# Mutating a minibinder against a DUF6968 protein

The target is a DUF6968 domain-containing protein from Blastococcus saxobsidens.

Target sequence: MTMVQQLGQVVAERRLEAVAADGTRTPVTVLIGAPVPDPAGGGDWFCPHRVDGLGEDSAGGAFGVDSLQALLLSVHALRLGLDQRAEEASVRLEWLGLPDTGLTVPPPFLGLRPRG

Starting binder sequence: GPKRKSANPERVERIYRRMLKRLPGGKREQLRYSYDNAEYAEAEEDEDFYYLSATLRDEDGRPVYLIYAVAKNRQ

A model of the two together, with the target as the first chain:
């Protein structure tokens, strides 16, 4: 579990707000660390992430076959963890006042493809 | 099993064991630890990969959220 506890070089950050039913707003910080070669094996990569301020601080990440897969899956793991913890804490998460964390590719974006 | 919550425990265990077979020793031990200690796990697969998510606690009792991906053609 040592790798999960090491964020390393932070390469991305997002600041969210947790909004309780009574309107109380609490800051939540999301950090993504640079993907690194997985020291436990075989050409795989690990991309760590961390969430501070949503109840208990939490860690996480994803293992992938290359650095890009690890990064993409780490963002997905981050989204899943945030959704679960927001539900447990009975808060909603907002980004820039929007009721969406923005941590996945939204369906309308998939329609913005080049003509060709 | 009930120790580890999942919507489909049999699917999770099947995918987990296929992932273990494809991993080198140190990585295999890492996956085994995560699976054995998970409070919640799910597994999925697509044409090219097996995926496993695990929710567990670190030494300080803090939540940890992990996803593993293992290629089906990995030797």
């Amino acid at each position: 579990m040592t790798m999960v506890q090491q964020l390393g070089q932070v390469v991305a950050e997002r600041r969210l707000e947790a909004v309780a039913a009574d309107g109380t707003r609490t800051p939540v910080t999301v950090l993504i660390g640079a993907p690194v070669p997985d020291p436990a094996g075989g050409g795989d990569w690990f991309c760590p992430h961390r969430v501070d301020g949503l109840g208990e601080d939490s860690a996480g990440g994803a293992f992938g076959v290359d650095s890009l897969q690890a990064l993409l899956l780490s963002v997905h793991a981050l989204r899943l963890g945030l959704d679960q913890r927001a539900e447990e804490a009975s808060v909603r998460l907002e980004w820039l006042g929007l009721p969406d964390t923005g941590l996945t590719v939204p369906p309308p974006f998939l329609g913005l493809r080049p003509r060709g | 099993g009930p120790k580890r919550k999942s919507a489909n425990p049999e699917r999770v265990e099947r995918i987990y064991r296929r992932m273990l077979k494809r991993l080198p020793g140190g990585k295999r031990e890492q996956l085994r630890y995560s699976y054995d200690n998970a409070e919640y796990a799910e597994a999925e697969e697509d044409e090219d990969f097996y995926y496993l998510s695990a929710t567990l606690r670190d030494e300080d009792g803090r939540p940890v959220y992990l996803i593993y991906a293992v290629a089906k053609n990995r030797q």

Every structure and binding outcome here is a computer prediction, with nothing measured at the bench.

## F49R and Y65K

The first parent (the best design so far) is the starting binder. Its F49, on strand 2, touches target V65 and Q69. Its Y65, on strand 3, rests against target S58, G81 and R85 and makes backbone hydrogen bonds with A59 and G61.

With F49R and Y65K, the binder's predicted hold loosens sharply. No reliable bound arrangement emerges. Trading aromatic rings for charges probably costs nonpolar packing, though either mutation could be responsible.

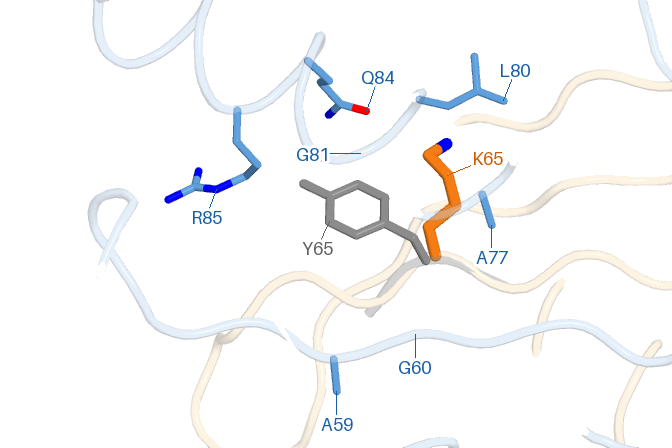
Y65K near target A77, L80, G81 and R85, with the old side chain gray, the new one orange and target residues blue. Each close-up shows one of several predicted models, with close polar atoms joined by dashes; a bond that most other predictions lack is treated as absent in the text.

## Y65Q and L66Q

This variant changes binder Y65 together with its neighbor L66, which nestles against target V4, F46, G60 and G61.

Here's the takeaway: predicted binding deteriorates badly. The complex is too uncertain to read contacts from. Glutamine can make the same backbone bonds, so the likely trouble is burying polar amides against greasy surfaces.

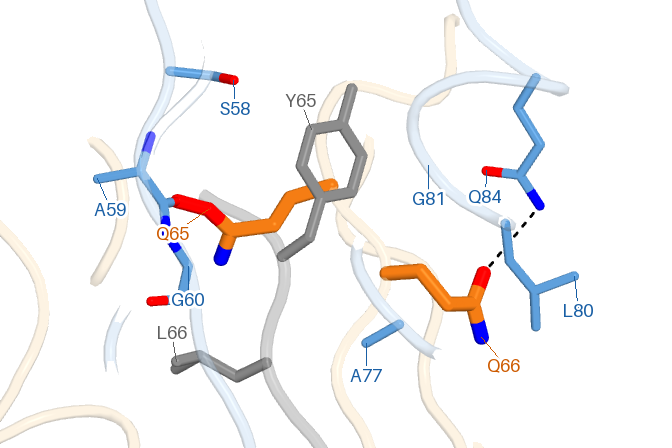
Y65Q and L66Q, with target S58, A59, G60, A77 and L80.

## F49L and I67H

Binder F49 covers target V65 and Q69. Binder I67 pairs its backbone with target G61 and F63, while its side chain meets helix residues L73, H76 and A77.

The outcome is a large predicted loss of binding. L49 shifts to target L112. H67 keeps the backbone bonds and touches A62 and A77, but gives up L73 and H76, and binder Y65 and L66 also shed contacts. A polar ring may fit poorly here, although F49L could share the blame.

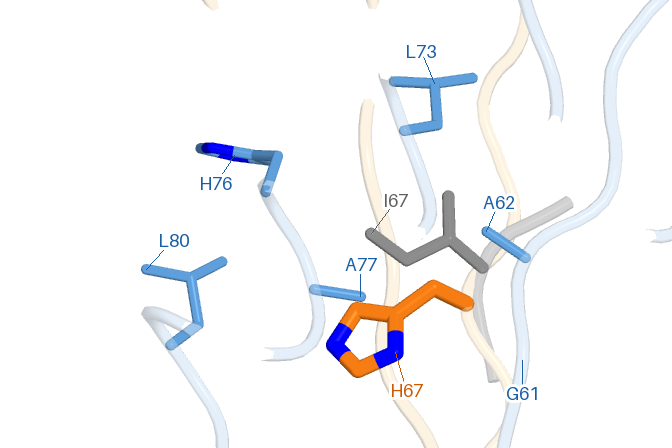
I67H, with target A62, L73, H76 and A77.

## G26K and A69S

Binder G26, in helix 2, only grazes target A40. Binder A69 makes a backbone hydrogen bond with target F63.

With these mutations, the modelled grip loosens. K26 leans on A40, and S69 hydrogen bonds to target Q69 and the F63 backbone, but binder L66 leaves target G60 and G61. The new bonds may not make up for that disturbed packing.

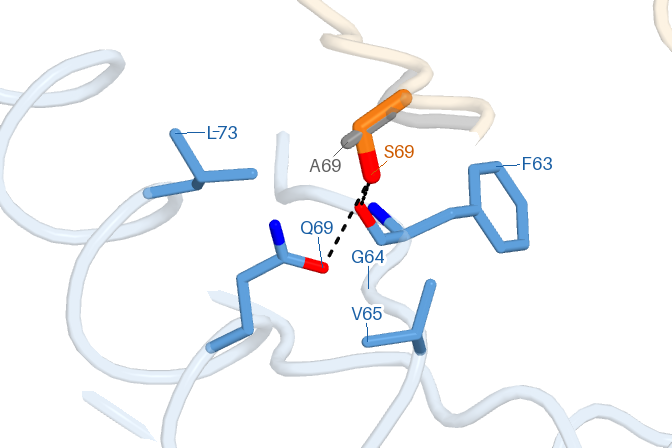
A69S, with target F63, V65 and Q69.

## L66F and I67L

Binder L66 faces target V4 and F46, while I67 points the other way, toward L73, H76 and A77.

The takeaway is that predicted binding gets much worse, with no dependable placement of the binder. Both replacements are hydrophobic, so shape is the likely issue: a bulkier ring or different branching could push the paired strands apart.

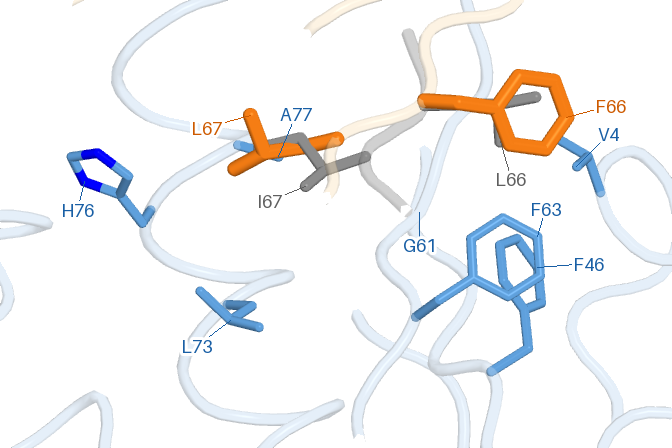
L66F and I67L, with target V4, F46, L73, H76 and A77.

## Q30R and G61Y

Binder Q30, in helix 2, lies against target F63. Binder G61 just brushes target E56.

The outcome is a predicted gain in binding, and this variant becomes the parent. R30 keeps the F63 contact and forms a salt bridge with target D38. Binder K27, the previous partner of D38, now hydrogen bonds to the target G41 backbone. Y61 still only skims E56. Arginine's mix of packing and charge is the more visible explanation, but the two mutations aren't tested separately.

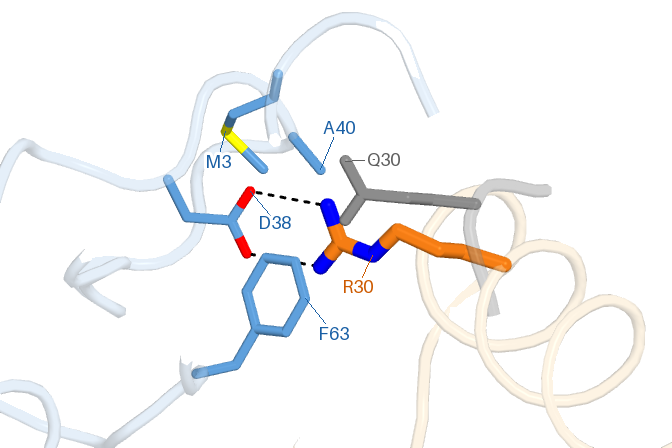
Q30R, with target D38, A40 and F63.

## Y33F and E44A

Binder Y33 touches target M1, and binder E44, on strand 1, contacts target G111 and L112.

With Y33F and E44A, the predicted hold is essentially unchanged, so the parent stays. F33 still meets M1, A44 has no lasting contact, and binder E59 picks up a hydrogen bond to target Q5. The tyrosine hydroxyl and the glutamate both look dispensable.

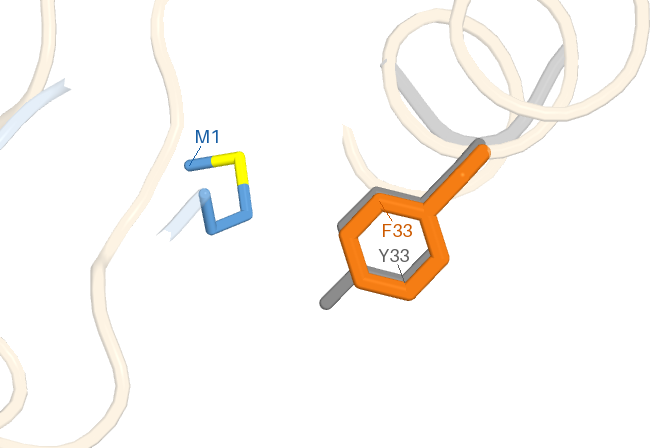
Y33F, with target M1.

## R30A and D58S

Binder R30 engages target D38 and F63, while binder D58 hydrogen bonds to target Q5.

The takeaway for this pair is weaker predicted binding. S58 preserves the Q5 bond, but A30 falls out of contact, and binder K27 moves from target A40 and G41 to F63. Losing the arginine is the likelier cause.

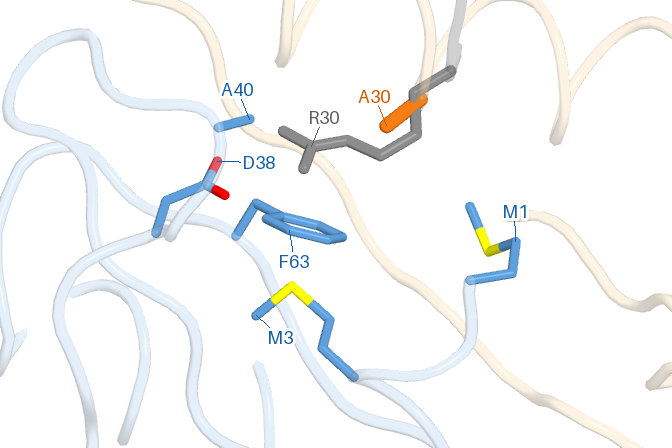
R30A, with target D38, A40 and F63.

## Y33V and P63V

Binder Y33 sits against target M1. Binder P63 touches target E56, S58 and R85 and makes a backbone hydrogen bond with A59.

The result is a loss of predicted binding. V33 switches to target M3, while V63 retains S58 and A59 but loses E56 and R85. Proline may hold this end of the strand in a useful shape, though removing the ring at 33 could matter too.

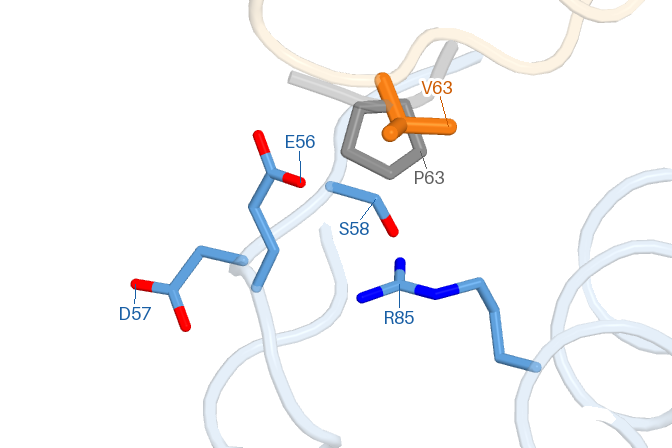
P63V, with target E56, S58 and R85.

## Y65I and A71P

Binder Y65 lies along target S58, G81 and R85. Binder A71, farther along strand 3, has no consistent partner.

With Y65I and A71P, the predicted hold tightens, and both mutations carry into the new parent. I65 keeps the backbone bonds and G81, trading S58 and R85 for A77 and L80. P71 reaches target V65, and binder I67 adds target A62.

Isoleucine favors strands and offers the target helix a nonpolar surface, which would fit the poor showing of the lysine and glutamine variants. Proline's added contact may contribute as well.

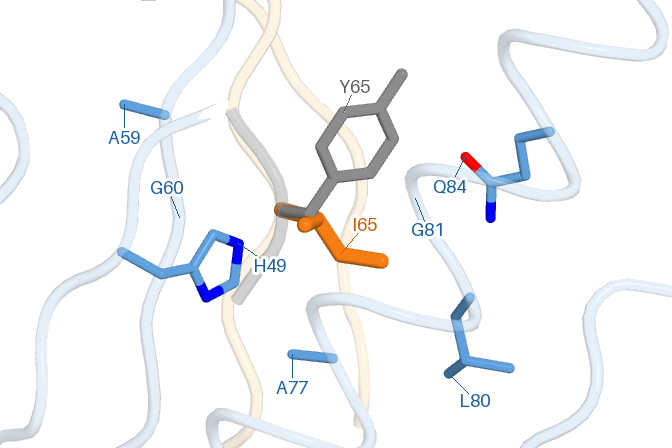
Y65I, with target A59, A77, L80 and G81.

## R30S and D58F

Binder R30 bridges to target D38 and touches F63, and binder D58 bonds to target Q5.

The takeaway here is a steep drop in predicted binding, with no trustworthy complex. Serine is probably too short to replace arginine, and phenylalanine's side chain cannot make the Q5 bond, so both may hurt.

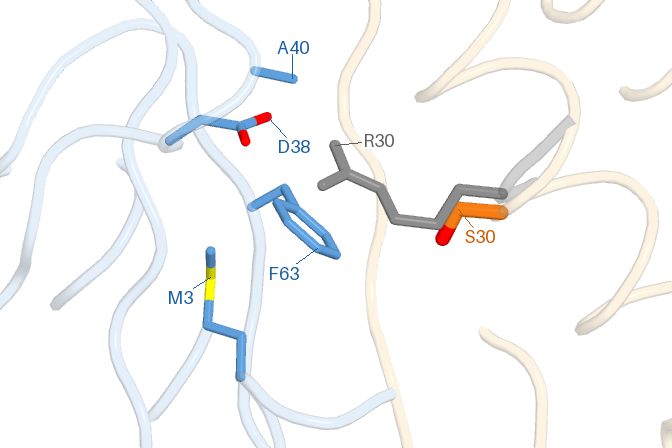
R30S, with target D38 and F63.

## E44A and L66P

In this parent, binder E44 has no persistent contact, while L66 fits against target V4, F46 and G61.

The outcome is a major predicted loss, and the binder finds no convincing position. E44A was tolerated earlier, which points to L66P. Proline lacks a backbone NH and would likely distort the middle of the pairing strand.

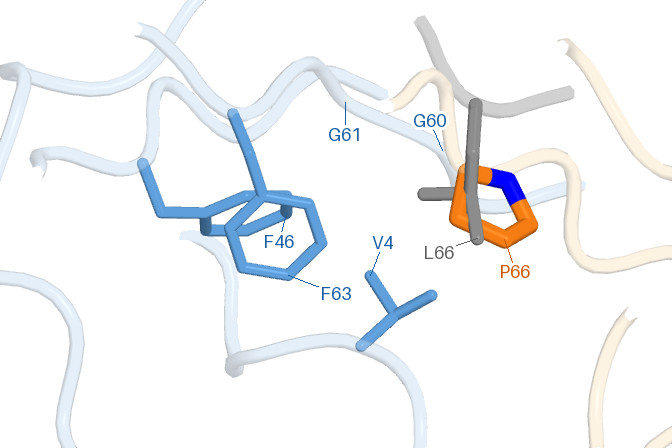
L66P, with target V4, F46 and G61.

## Y33F and Y51W

Binder Y33 touches target M1, and binder Y51, on strand 2, touches target L73.

With this pair, the computed hold loosens dramatically. F33 keeps M1, but W51 moves to target L112, and binder D46 meets target G111. Binder L66 loses target G61, and A69 loses its backbone bond to F63. Since Y33F was tolerated before, the larger tryptophan probably shifts the binder's sheet.

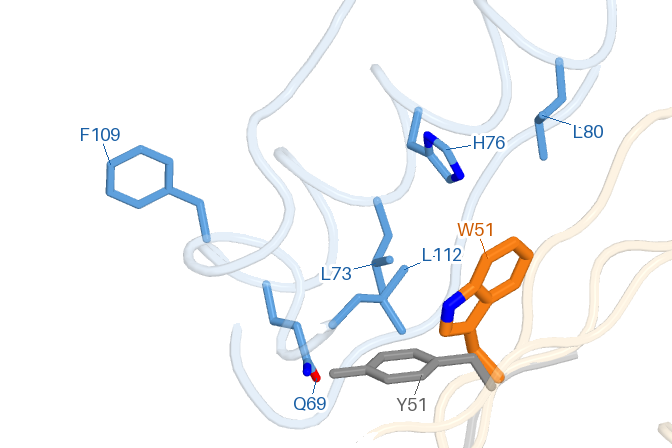
Y51W, with target L73, H76 and L112.

## E44K and Y61R

Binder E44 makes no regular contact, and binder Y61 only grazes target E56.

The takeaway is that predicted binding falls a long way. K44 skims target H76 and L110, R61 skims E56, and binder K27 gains a contact with target D44. These contacts don't explain the drop, though the added positive charge might play a part.

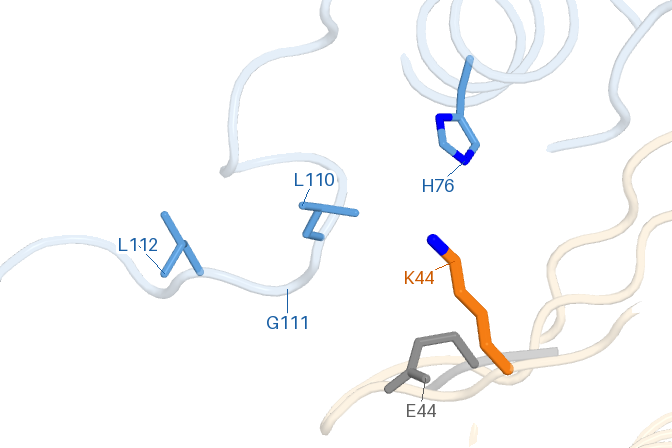
E44K, with target H76, L110 and L112.

## R30A and I67L

Binder R30 holds target D38 and F63. Binder I67 sits among target A62, L73, H76 and A77.

The outcome is reduced predicted binding. L67 keeps all of isoleucine's partners, though binder L66 slips off target G61. A30 disengages, and binder K27 leaves target A40 and G41 to cover D38 and F63. As in the earlier R30A variant, lysine seems an incomplete stand-in. The milder loss also hints that L66F drove much of the damage when paired with I67L.

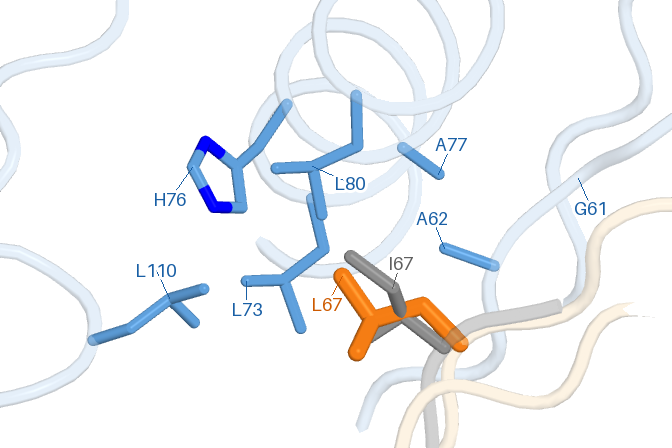
I67L, with target A62, L73, H76 and A77.

## F49Q and D58N

Binder F49 lies over target V65 and Q69, and binder D58 bonds to target Q5.

With F49Q and D58N, the predicted hold slackens. Q49 hydrogen bonds to Q69 but gives up V65, and N58 hardly reaches Q5. Binder K27 regains its salt bridge with target D38, while A69 loses its backbone bond to F63. A polar bond may be poor compensation for the ring's packing, though D58N clouds the comparison.

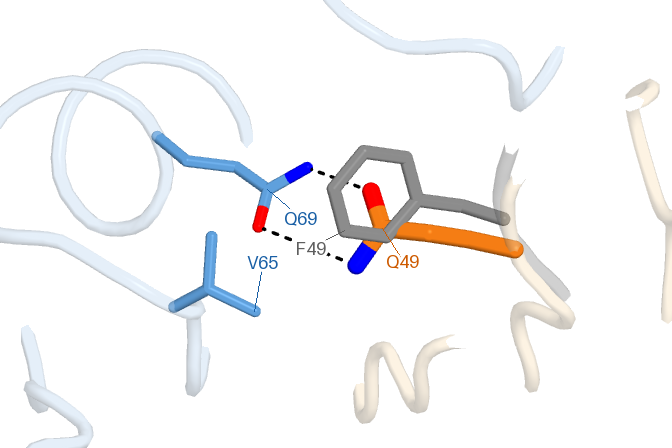
F49Q, with target V65 and Q69.

## R30G and Y61P

Binder R30 pairs with target D38 and leans on F63, while binder Y61 brushes target E56.

The takeaway for these two is far weaker predicted binding. G30 loses contact and P61 remains marginal. Binder K27 touches target D44, and A69 loses its backbone bond to F63. Beyond the missing salt bridge, glycine may destabilize helix 2, and proline may strain the start of strand 3.

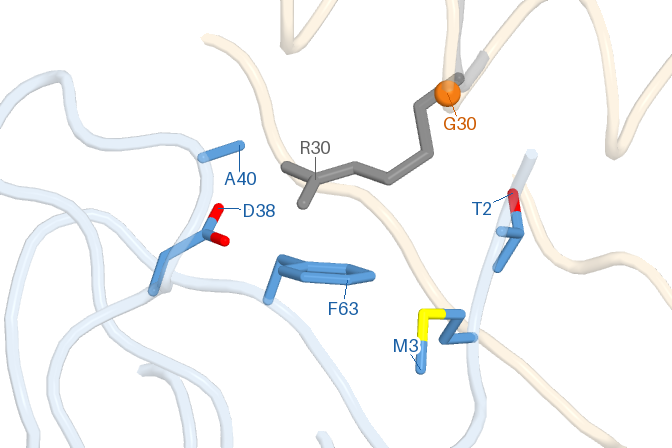
R30G, with target D38 and F63.

## The final design

The best design carries Q30R, G61Y, Y65I and A71P. It is predicted to bind far better than the starting binder, with a confidently modelled interface.

Final sequence: GPKRKSANPERVERIYRRMLKRLPGGKRERLRYSYDNAEYAEAEEDEDFYYLSATLRDEDYRPVILIYAVPKNRQ

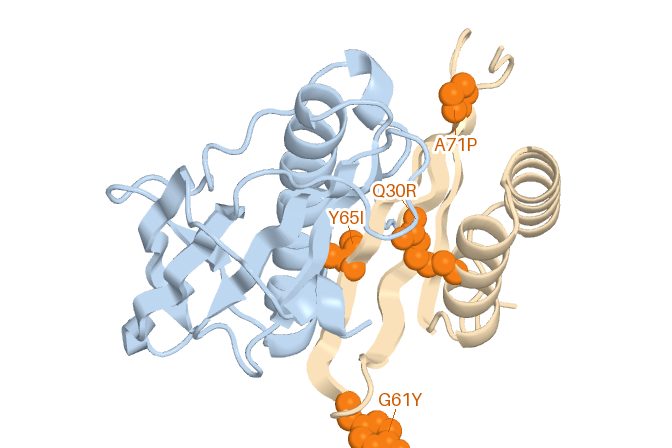
The final complex, with the target pale blue, the binder pale orange and side chains that differ from the start as orange spheres.

## What this target wants

The predictions favor a binder strand, residues 63 to 69, that pairs with the target backbone at A59, G61 and F63. One face needs compact hydrophobic side chains, I65 and I67, against the target helix from L73 to G81. The other needs L66 against target V4 and F46. P63 and P71 flank this core, and F49 and Y51 add aromatic packing against target V65, Q69 and L73.

Around the core, the predictions favor arginine at binder position 30, reaching target D38 and F63, and a hydrogen-bonding side chain at 58 for target Q5. Either tyrosine or phenylalanine appears to suit position 33.

They argue against polar or charged side chains at 49 and 65 to 67, proline at 66, larger rings at 51 or 66, short residues at 30, and the E44K and Y61R combination. Because every variant changes a pair of residues, each single-position preference remains an inference.